The target is protein S100 from Neognathae.

Target sequence: MSTPLEDAMNTLIRIFHHYSGKEGDRYKLSKAELKELLASELTDFLSGQNDPLLVDKIMKDLDSNKDNEVDFNEFMTLVAALTVACNDFFEEQLKEEGF

Starting binder sequence: SLLKRRMLRSADRLEELVENGASDEEIIRQAEKLLRIAKQSKSRRVRMNAARLLYMIREYVRGLLSESEVKIYTTVLRIIINNQ

In silico complex, binder last:
């Protein structure tokens, strides 16, 4: 029986490969696959977004090796950014730093 | 809103400076400007993440954080601002 943290890790891995496994390089996300992943898996977070270039911008931010695809490590950079941004406990640190 | 628009323009300018290799001083000043604007937001999450971005910019100019990491956090801040 896996722990909740192990379940979360396995879920992230499974979701990435579900979308990356559809076409082309089965271990990297194309722009179309990234768009589908974001639209399907981050609906609440992205519900207010109407920028048609958002996926292009995310792809450009993450694609450090310039191959126009996102590997799992780059995907995890996005996941970390989103998780940190949603961490409401940071408010106490902000007050201590004078913000 | 006017505040939202000012924050988004400031975030766009910050990303431009990073991409174009502006001086460390210019980049830090722009991140500080974004935080000053964001402090007017009623959104706690906007204020917190603007402060986090300034911290990350300081790490970036020291070579401790990648351009990709800074750019994705800037994009995430835009998403949060737009959710207001």
């Amino acid at each position: 029986m896996s722990t909740p943290l192990e379940d979360a890790m396995n879920t992230l891995i499974r979701i990435f490969h579900h979308y990356s496994g559809k076409e082309g390089d089965r271990y990297k996300l194309s722009k179309a696959e990234l768009k589908e992943l974001l639209a399907s898996e981050l609906t609440d977070f992205l519900s207010g977004q109407n920028d048609p270039l958002l996926v292009d911008k995310i792809m450009k931010d993450l694609d450090s090796n310039k191959d126009n695809e996102v590997d799992f490590n780059e995907f995890m950079t996005l996941v970390a950014a989103l998780t940190v941004a949603c961490n409401d406990f940071f408010e106490e640190q902000l007050k201590e730093e004078g913000f | 809103s006017l505040l939202k628009r000012r924050m988004l323009r400031s975030a766009d300018r910050l990303e431009e400076l990073v991409e174009n290799g502006a001086s460390d001083e210019e980049i830090i000043r722009q991140a500080e400007k974004l935080l000053r604007i964001a402090k007017q937001s009623k959104s706690r999450r906007v204020r917190m993440n603007a402060a986090r971005l300034l911290y990350m910019i300081r790490e970036y100019v020291r070579g401790l954080l990648s351009e990709s990491e800074v750019k994705i956090y800037t994009t995430v801040l835009r998403i949060i601002i737009n959710n207001q």

All structures and binding outcomes here are computed by a structure prediction model, and none is measured experimentally.

## Mutant 1: Arg44 and Arg45

The starting binder is the first parent sequence, which is replaced only when a mutant improves on it. This mutant has lysine in place of Arg44, which forms a salt bridge with target Glu91, and glutamine in place of Arg45, which pairs with target Asp88 and rests against Cys86. Together the substitutions are predicted to be very harmful. The binder no longer docks with confidence. Lysine keeps its charge and glutamine does not, making position 45 the likelier cause, though neither is isolated here.

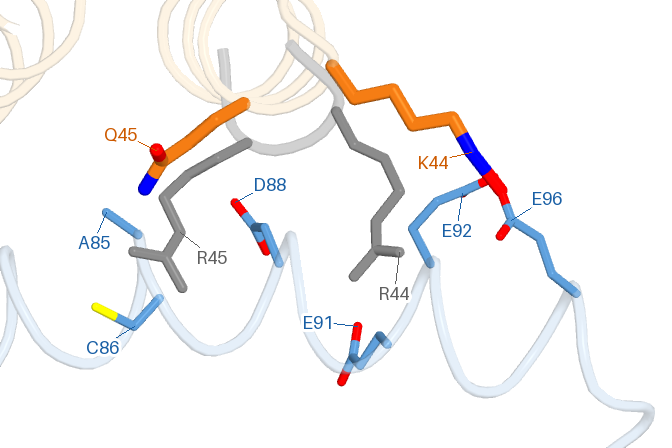
Binder Lys44 and Gln45 near target Cys86, Asp88 and Glu91, with old side chains gray, new ones orange and target residues blue. Throughout, dashed lines are the polar contacts of just the one model drawn; the text follows the consensus of the predictions, so the two can differ.

## Mutant 2: Arg47 and Lys71

Glutamate goes in place of binder Arg47, which has no lasting target contact, and phenylalanine in place of Lys71, which lies against target Asp61. Predicted binding diminishes sharply, and no reliable binding mode emerges. Each substitution removes positive charge, which may matter against this acidic target.

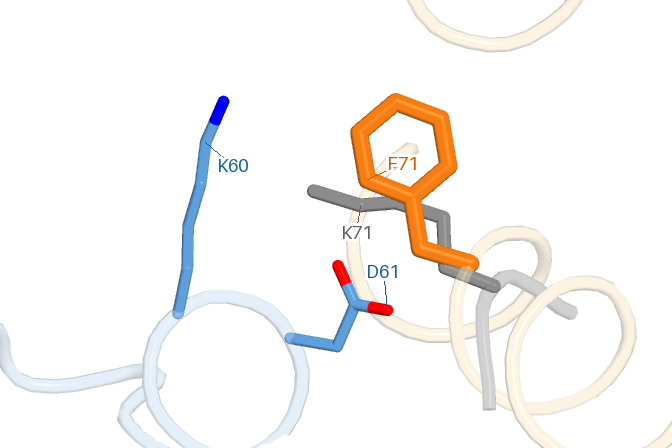
Phenylalanine in place of binder Lys71, with target Lys60 and Asp61.

## Mutant 3: Ala51 and Ile72

The binder takes glycine in place of Ala51, which contacts target Phe99, and valine in place of Ile72, which sits among target Ile58, Asp61, Leu62 and Leu78. The pair is predicted to be helpful, and this mutant becomes the parent sequence.

Gly51 only grazes target Glu97, while Val72 keeps the isoleucine's partners except Ile58. Binder Arg52 gains a hydrogen bond to the backbone of target Asn87, and binder Tyr73 and Val76 reach target Ala85 and Ala81, respectively. Smaller side chains may let helices 3 and 4 settle better, but the credit cannot be divided.

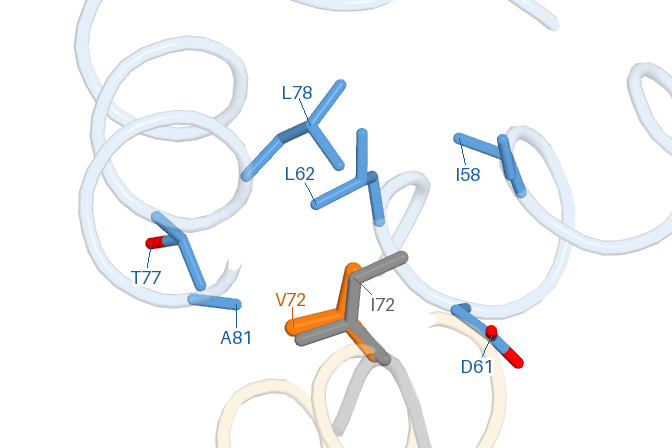
Valine in place of binder Ile72, with target Ile58, Asp61, Leu62 and Leu78.

## Mutant 4: Arg45

The only substitution is methionine in place of Arg45, the helix 3 residue paired with target Asp88. It is predicted to be severely harmful, and the binder's placement becomes uncertain. Methionine is long and flexible but uncharged, so the salt bridge is probably what makes arginine valuable here.

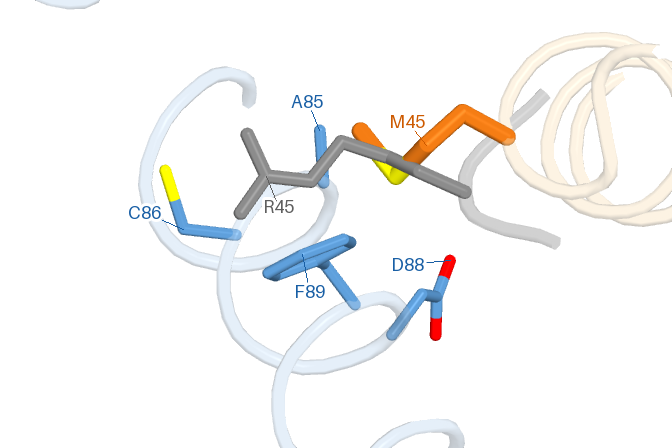
Methionine in place of binder Arg45, with target Cys86, Asp88 and Phe89.

## Mutant 5: Arg45 and Glu69

This mutant carries glutamate in place of Arg45, the partner of target Asp88, and glutamine in place of Glu69, which brushes target Thr77. It is predicted to diminish binding greatly.

Gln69 still brushes Thr77, but Glu45 lies against target Phe89, and binder Arg52 loses its hydrogen bonds to the backbone of target Val84 and Asn87. An acid cannot pair with Asp88, and helix 3 probably shifts as a result.

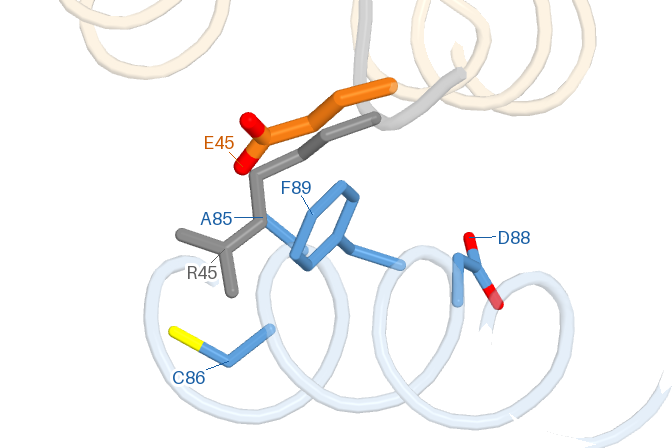
Glutamate in place of binder Arg45, with target Asp88 and Phe89.

## Mutant 6: Lys39

In helix 2, glutamate stands in place of Lys39, which lightly touches target Glu97. The charge reversal is predicted to be harmful. Glu39 finds no steady partner, and binder Tyr73 loses contact with target Val84. Repulsion from the target's acidic tail is a plausible cause.

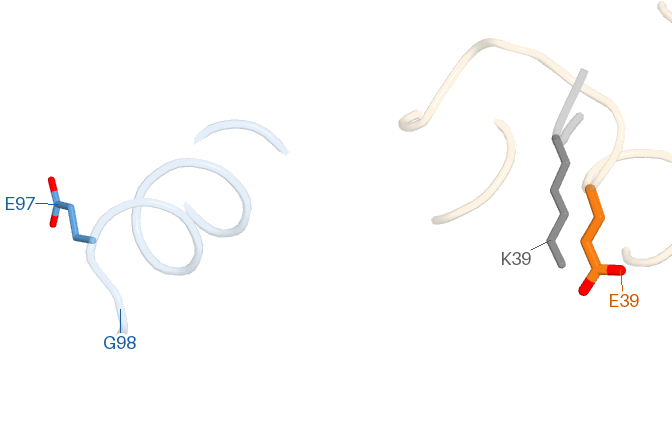
Glutamate in place of binder Lys39, with target Glu97 and Gly98.

## Mutant 7: Leu54 and Asn82

Here tyrosine is in place of binder Leu54 and serine in place of Asn82. The old residues only skim target Glu97 and Gln49, respectively. The combination is predicted to diminish binding.

Tyr54 skims target Phe99, and Ser82 remains at the edge of Gln49. Binder Glu15 and Glu19 gain contacts with target Lys57, but helix 4 loses packing on target Ala81 and Ala85, along with the hydrogen bond from the Ile79 backbone to Gln49. Those losses may explain the result, though which substitution causes them is unclear.

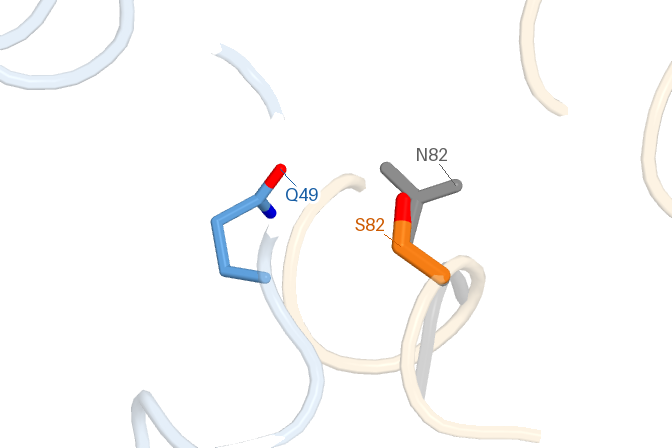
Serine in place of binder Asn82, with target Gln49.

## Mutant 8: Tyr73

Helix 4 receives phenylalanine in place of Tyr73, whose ring covers target Ala81, Val84 and Ala85. This is predicted to boost binding, and the mutant is the new parent sequence.

Phe73 covers the same residues, although binder Val76 slips off Ala81. The patch is nonpolar, so a ring without a hydroxyl probably costs less to remove from water.

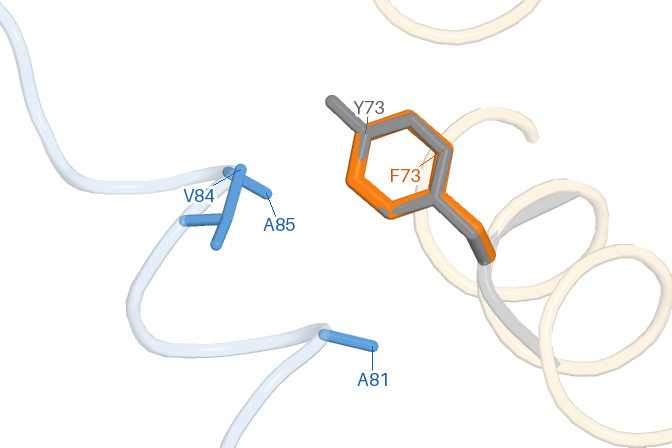
Phenylalanine in place of binder Tyr73, with target Ala81, Val84 and Ala85.

## Mutant 9: Asn83

Glutamine goes in place of binder Asn83, which hydrogen-bonds to target Gln49 and the backbone of Phe45. The substitution is predicted to be harmless but brings no gain, so the parent sequence stays. Gln83 keeps the bond to Phe45 and drops the one to Gln49, while binder Thr75 picks up target Lys57. Either amide seems adequate here.

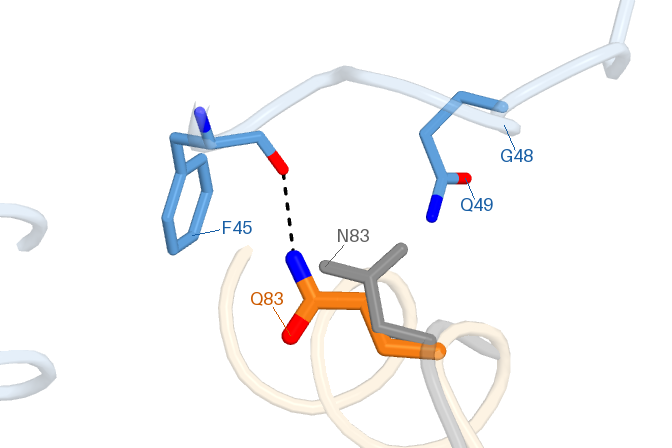
Glutamine in place of binder Asn83, with target Phe45, Gly48 and Gln49.

## Mutant 10: Lys39 and Arg45

Leucine appears in place of both Lys39, which now has no regular target contact, and Arg45, which meets target Cys86 and Asp88. The mutant is predicted to be strongly harmful.

Leu39 stays clear of the target, and Leu45 rests on target Asp88 and Phe89. Binder Arg52 takes over the salt bridge with Asp88 but loses its bond to the backbone of target Val84, and binder Asn49 loses its bond to target Ala85. As in the earlier substitutions at position 45, losing the arginine appears to unsettle helix 3.

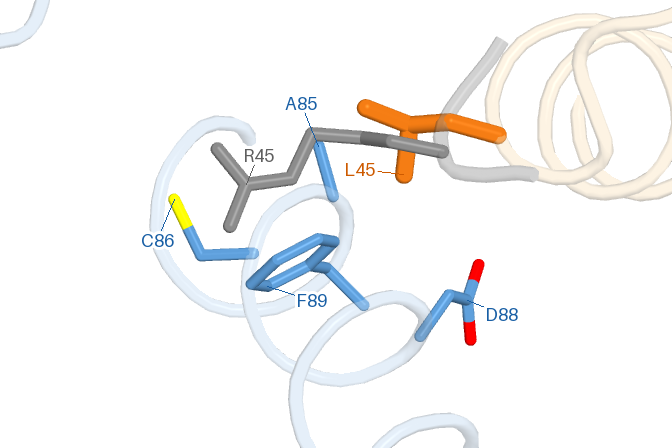
Leucine in place of binder Arg45, with target Cys86, Asp88 and Phe89.

## Mutant 11: Lys39

This mutant has arginine in place of Lys39, a binder residue without a steady partner. Predicted binding is essentially unchanged. Arg39 also makes no lasting contact, though binder Arg52 now touches target Phe90. Set beside the glutamate result, this suggests that charge matters more than shape here.

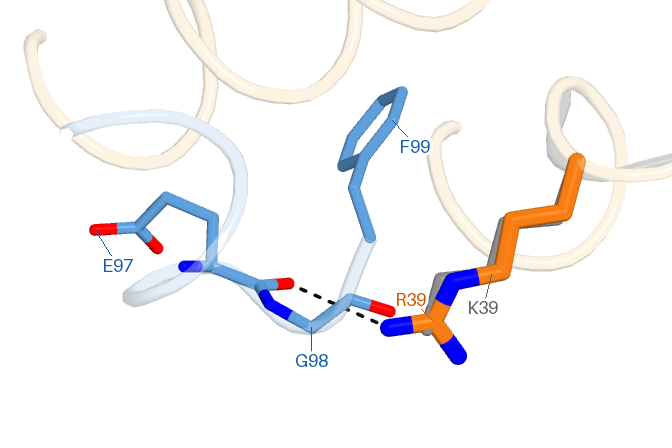
Arginine in place of binder Lys39, with target Glu97, Gly98 and Phe99.

## Mutant 12: Tyr55

Helix 3 takes phenylalanine in place of Tyr55, which does not consistently touch the target. The change is predicted to be neutral. Phe55 also stays off the interface, which probably explains why removing this hydroxyl lacks the benefit seen at position 73.

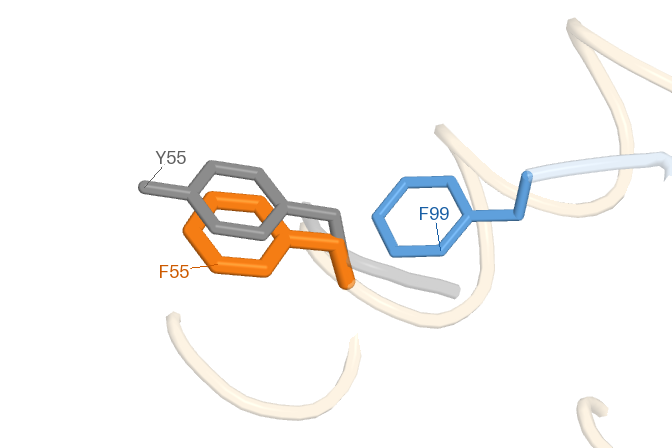
Phenylalanine in place of binder Tyr55, with target Phe99.

## Mutant 13: Leu54 and Arg78

The substitutions are phenylalanine in place of Leu54, now out of contact with the target, and lysine in place of Arg78, which sits near the like charge of target Lys57. They are predicted to be harmless, with no benefit. Phe54 finds no partner, and Lys78 grazes Lys57. The charge is the same, so any repulsion probably persists.

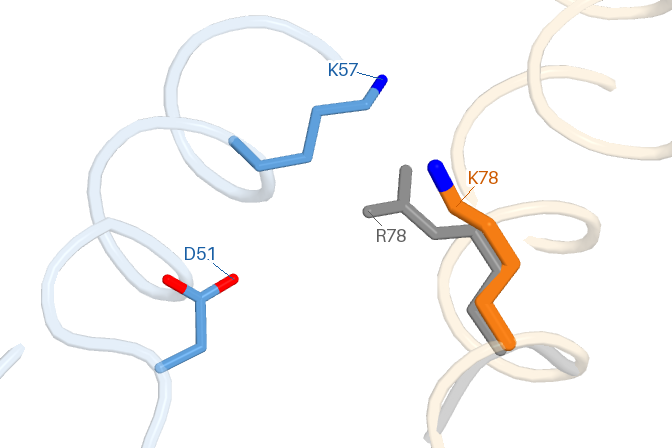
Lysine in place of binder Arg78, with target Asp51 and Lys57.

## Mutant 14: Asn49

Methionine is put in place of binder Asn49, which lies against target Ala85 and hydrogen-bonds to its backbone. This substitution is predicted to diminish binding drastically.

Met49 still touches Ala85 but cannot supply the hydrogen bond. Binder Arg45 loses its salt bridge with target Asp88, and Arg52 loses its bonds to the backbone of target Val84 and Asn87. The small amide seems to hold helix 3 where its arginines can reach their partners.

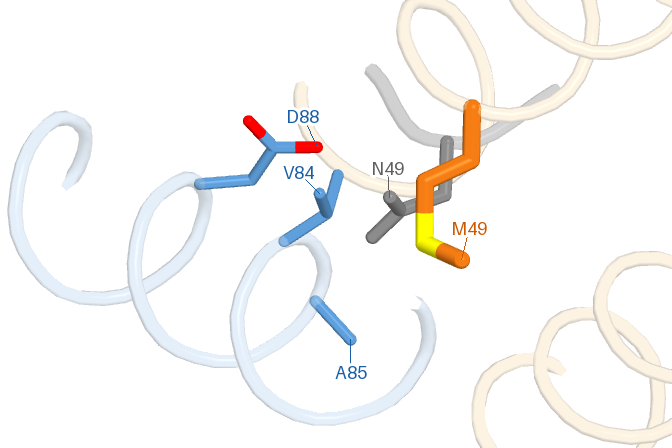
Methionine in place of binder Asn49, with target Val84, Ala85 and Asp88.

## Mutant 15: Met48 and Ser68

The binder has tyrosine in place of Met48, which leans on target Asp88, and leucine in place of Ser68, which hydrogen-bonds to the backbone of target Asp61. The pair is predicted to be highly harmful.

Tyr48 reaches target Phe90, Glu91 and Leu94, and Leu68 meets target Leu62 and Thr77. However, the serine's hydrogen bond is gone, as are the bonds from binder Arg52 to the target backbone. Either bulkier side chain may push the binder out of register, and the added packing does not compensate.

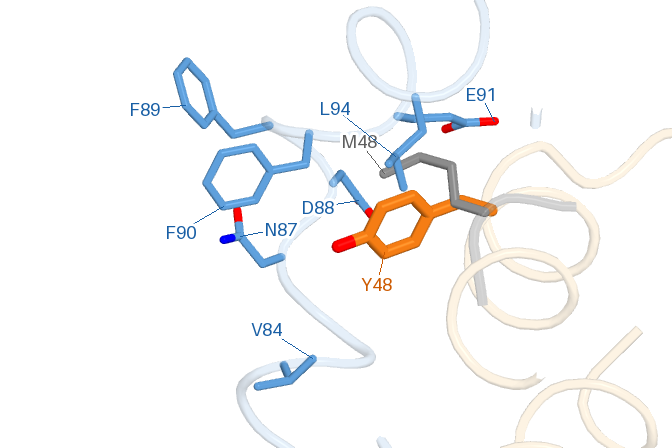
Tyrosine in place of binder Met48, with target Asp88, Phe90, Glu91 and Leu94.

## Mutant 16: Glu15 and Asn83

In helix 1, lysine goes in place of Glu15, which pairs with target Lys57 but lies close to the like charge of Asp61. Glutamine also goes in place of Asn83, the partner of target Phe45 and Gln49. The mutant is predicted to boost binding and becomes the parent sequence.

Lys15 forms a salt bridge with Asp61, Gln83 bonds to the Phe45 backbone, and binder Val76 regains target Ala81. Since Gln83 alone makes no difference, the gain probably comes from Lys15 turning a repulsion into an attraction.

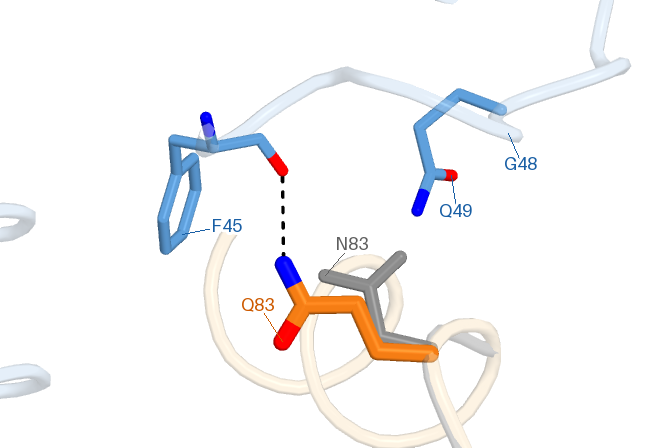
Glutamine in place of binder Asn83, with target Phe45 and Gln49.

## Mutant 17: Asn82

Leucine stands in place of binder Asn82, which has only a glancing contact with target Gln49. It is predicted to be neither helpful nor harmful. Leu82 is equally peripheral and probably buries little surface. Binder Arg52 gains packing on target Val84, while Arg45 and Val76 lose theirs on target Cys86 and Ala81.

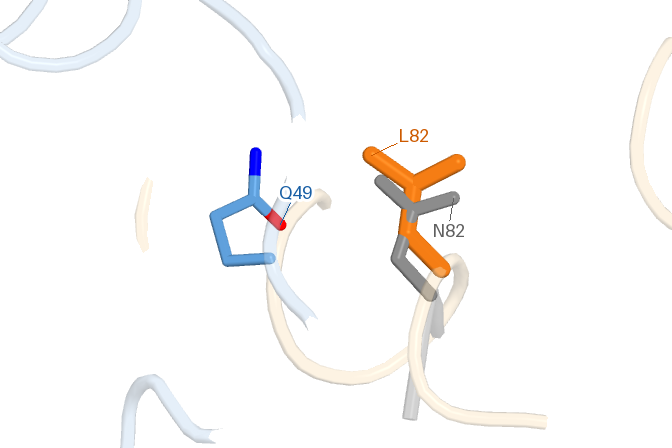
Leucine in place of binder Asn82, with target Gln49.

## Mutant 18: Gly51 and Lys71

This mutant has lysine in place of Gly51, which no longer touches the target steadily, and tyrosine in place of Lys71, which rests on target Asp61. Together they are predicted to be harmful.

Lys51 finds no partner, and Tyr71 stays against Asp61. Binder Arg52 adds packing on target Val84 and Phe90, but Val76 and Ile80 lose target Ala81 and Ala85. Lost charge beside Asp61 or added bulk at position 51 could be responsible.

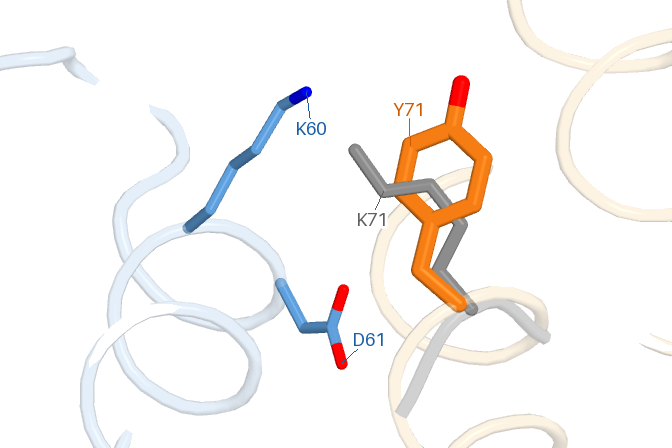
Tyrosine in place of binder Lys71, with target Lys60 and Asp61.

## What the predictions favor

The best design is mutant 16, predicted to bind far better than the start, with a confidently modelled interface. It carries forward Lys15, Gly51, Val72, Phe73 and Gln83.

Final binder sequence: SLLKRRMLRSADRLKELVENGASDEEIIRQAEKLLRIAKQSKSRRVRMNAGRLLYMIREYVRGLLSESEVKVFTTVLRIIINQQ

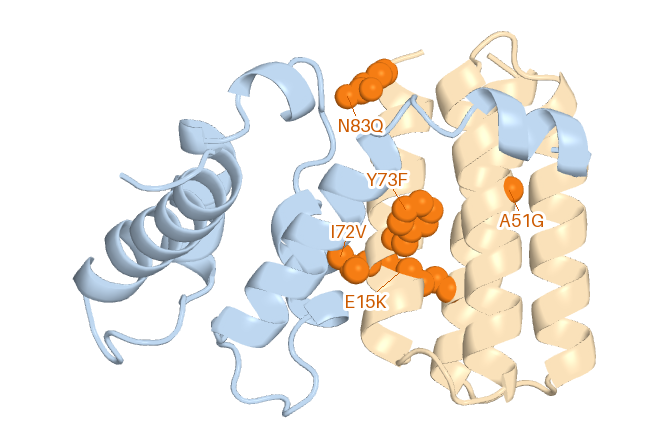
The final complex, with the target pale blue, the binder pale orange and side chains that differ from the start as orange spheres.

The predictions favor a nonpolar face on binder helix 4. Val72, Phe73, Val76, Ile79 and Ile80 cover a target surface that includes Phe45, Leu46, Leu54, Leu62, Leu78, Ala81, Leu82, Val84 and Ala85. Phenylalanine suits position 73 better than tyrosine, and either asparagine or glutamine at 83 can bond to the backbone of target Phe45.

Helix 3 needs precise polar contacts: Arg45 with target Asp88, Asn49 with the backbone of Ala85, and Arg52 with that of Val84 and Asn87. Around target Asp61, the favored arrangement has lysines at binder positions 15 and 71 and hydroxyls at 68 and 75.

The clearest things to avoid are an uncharged or acidic residue at binder position 45, methionine at 49 and an acid at 39. Aromatic rings at 71 and added bulk at 48, 51 or 68 also look unfavorable, though they are tested only in pairs.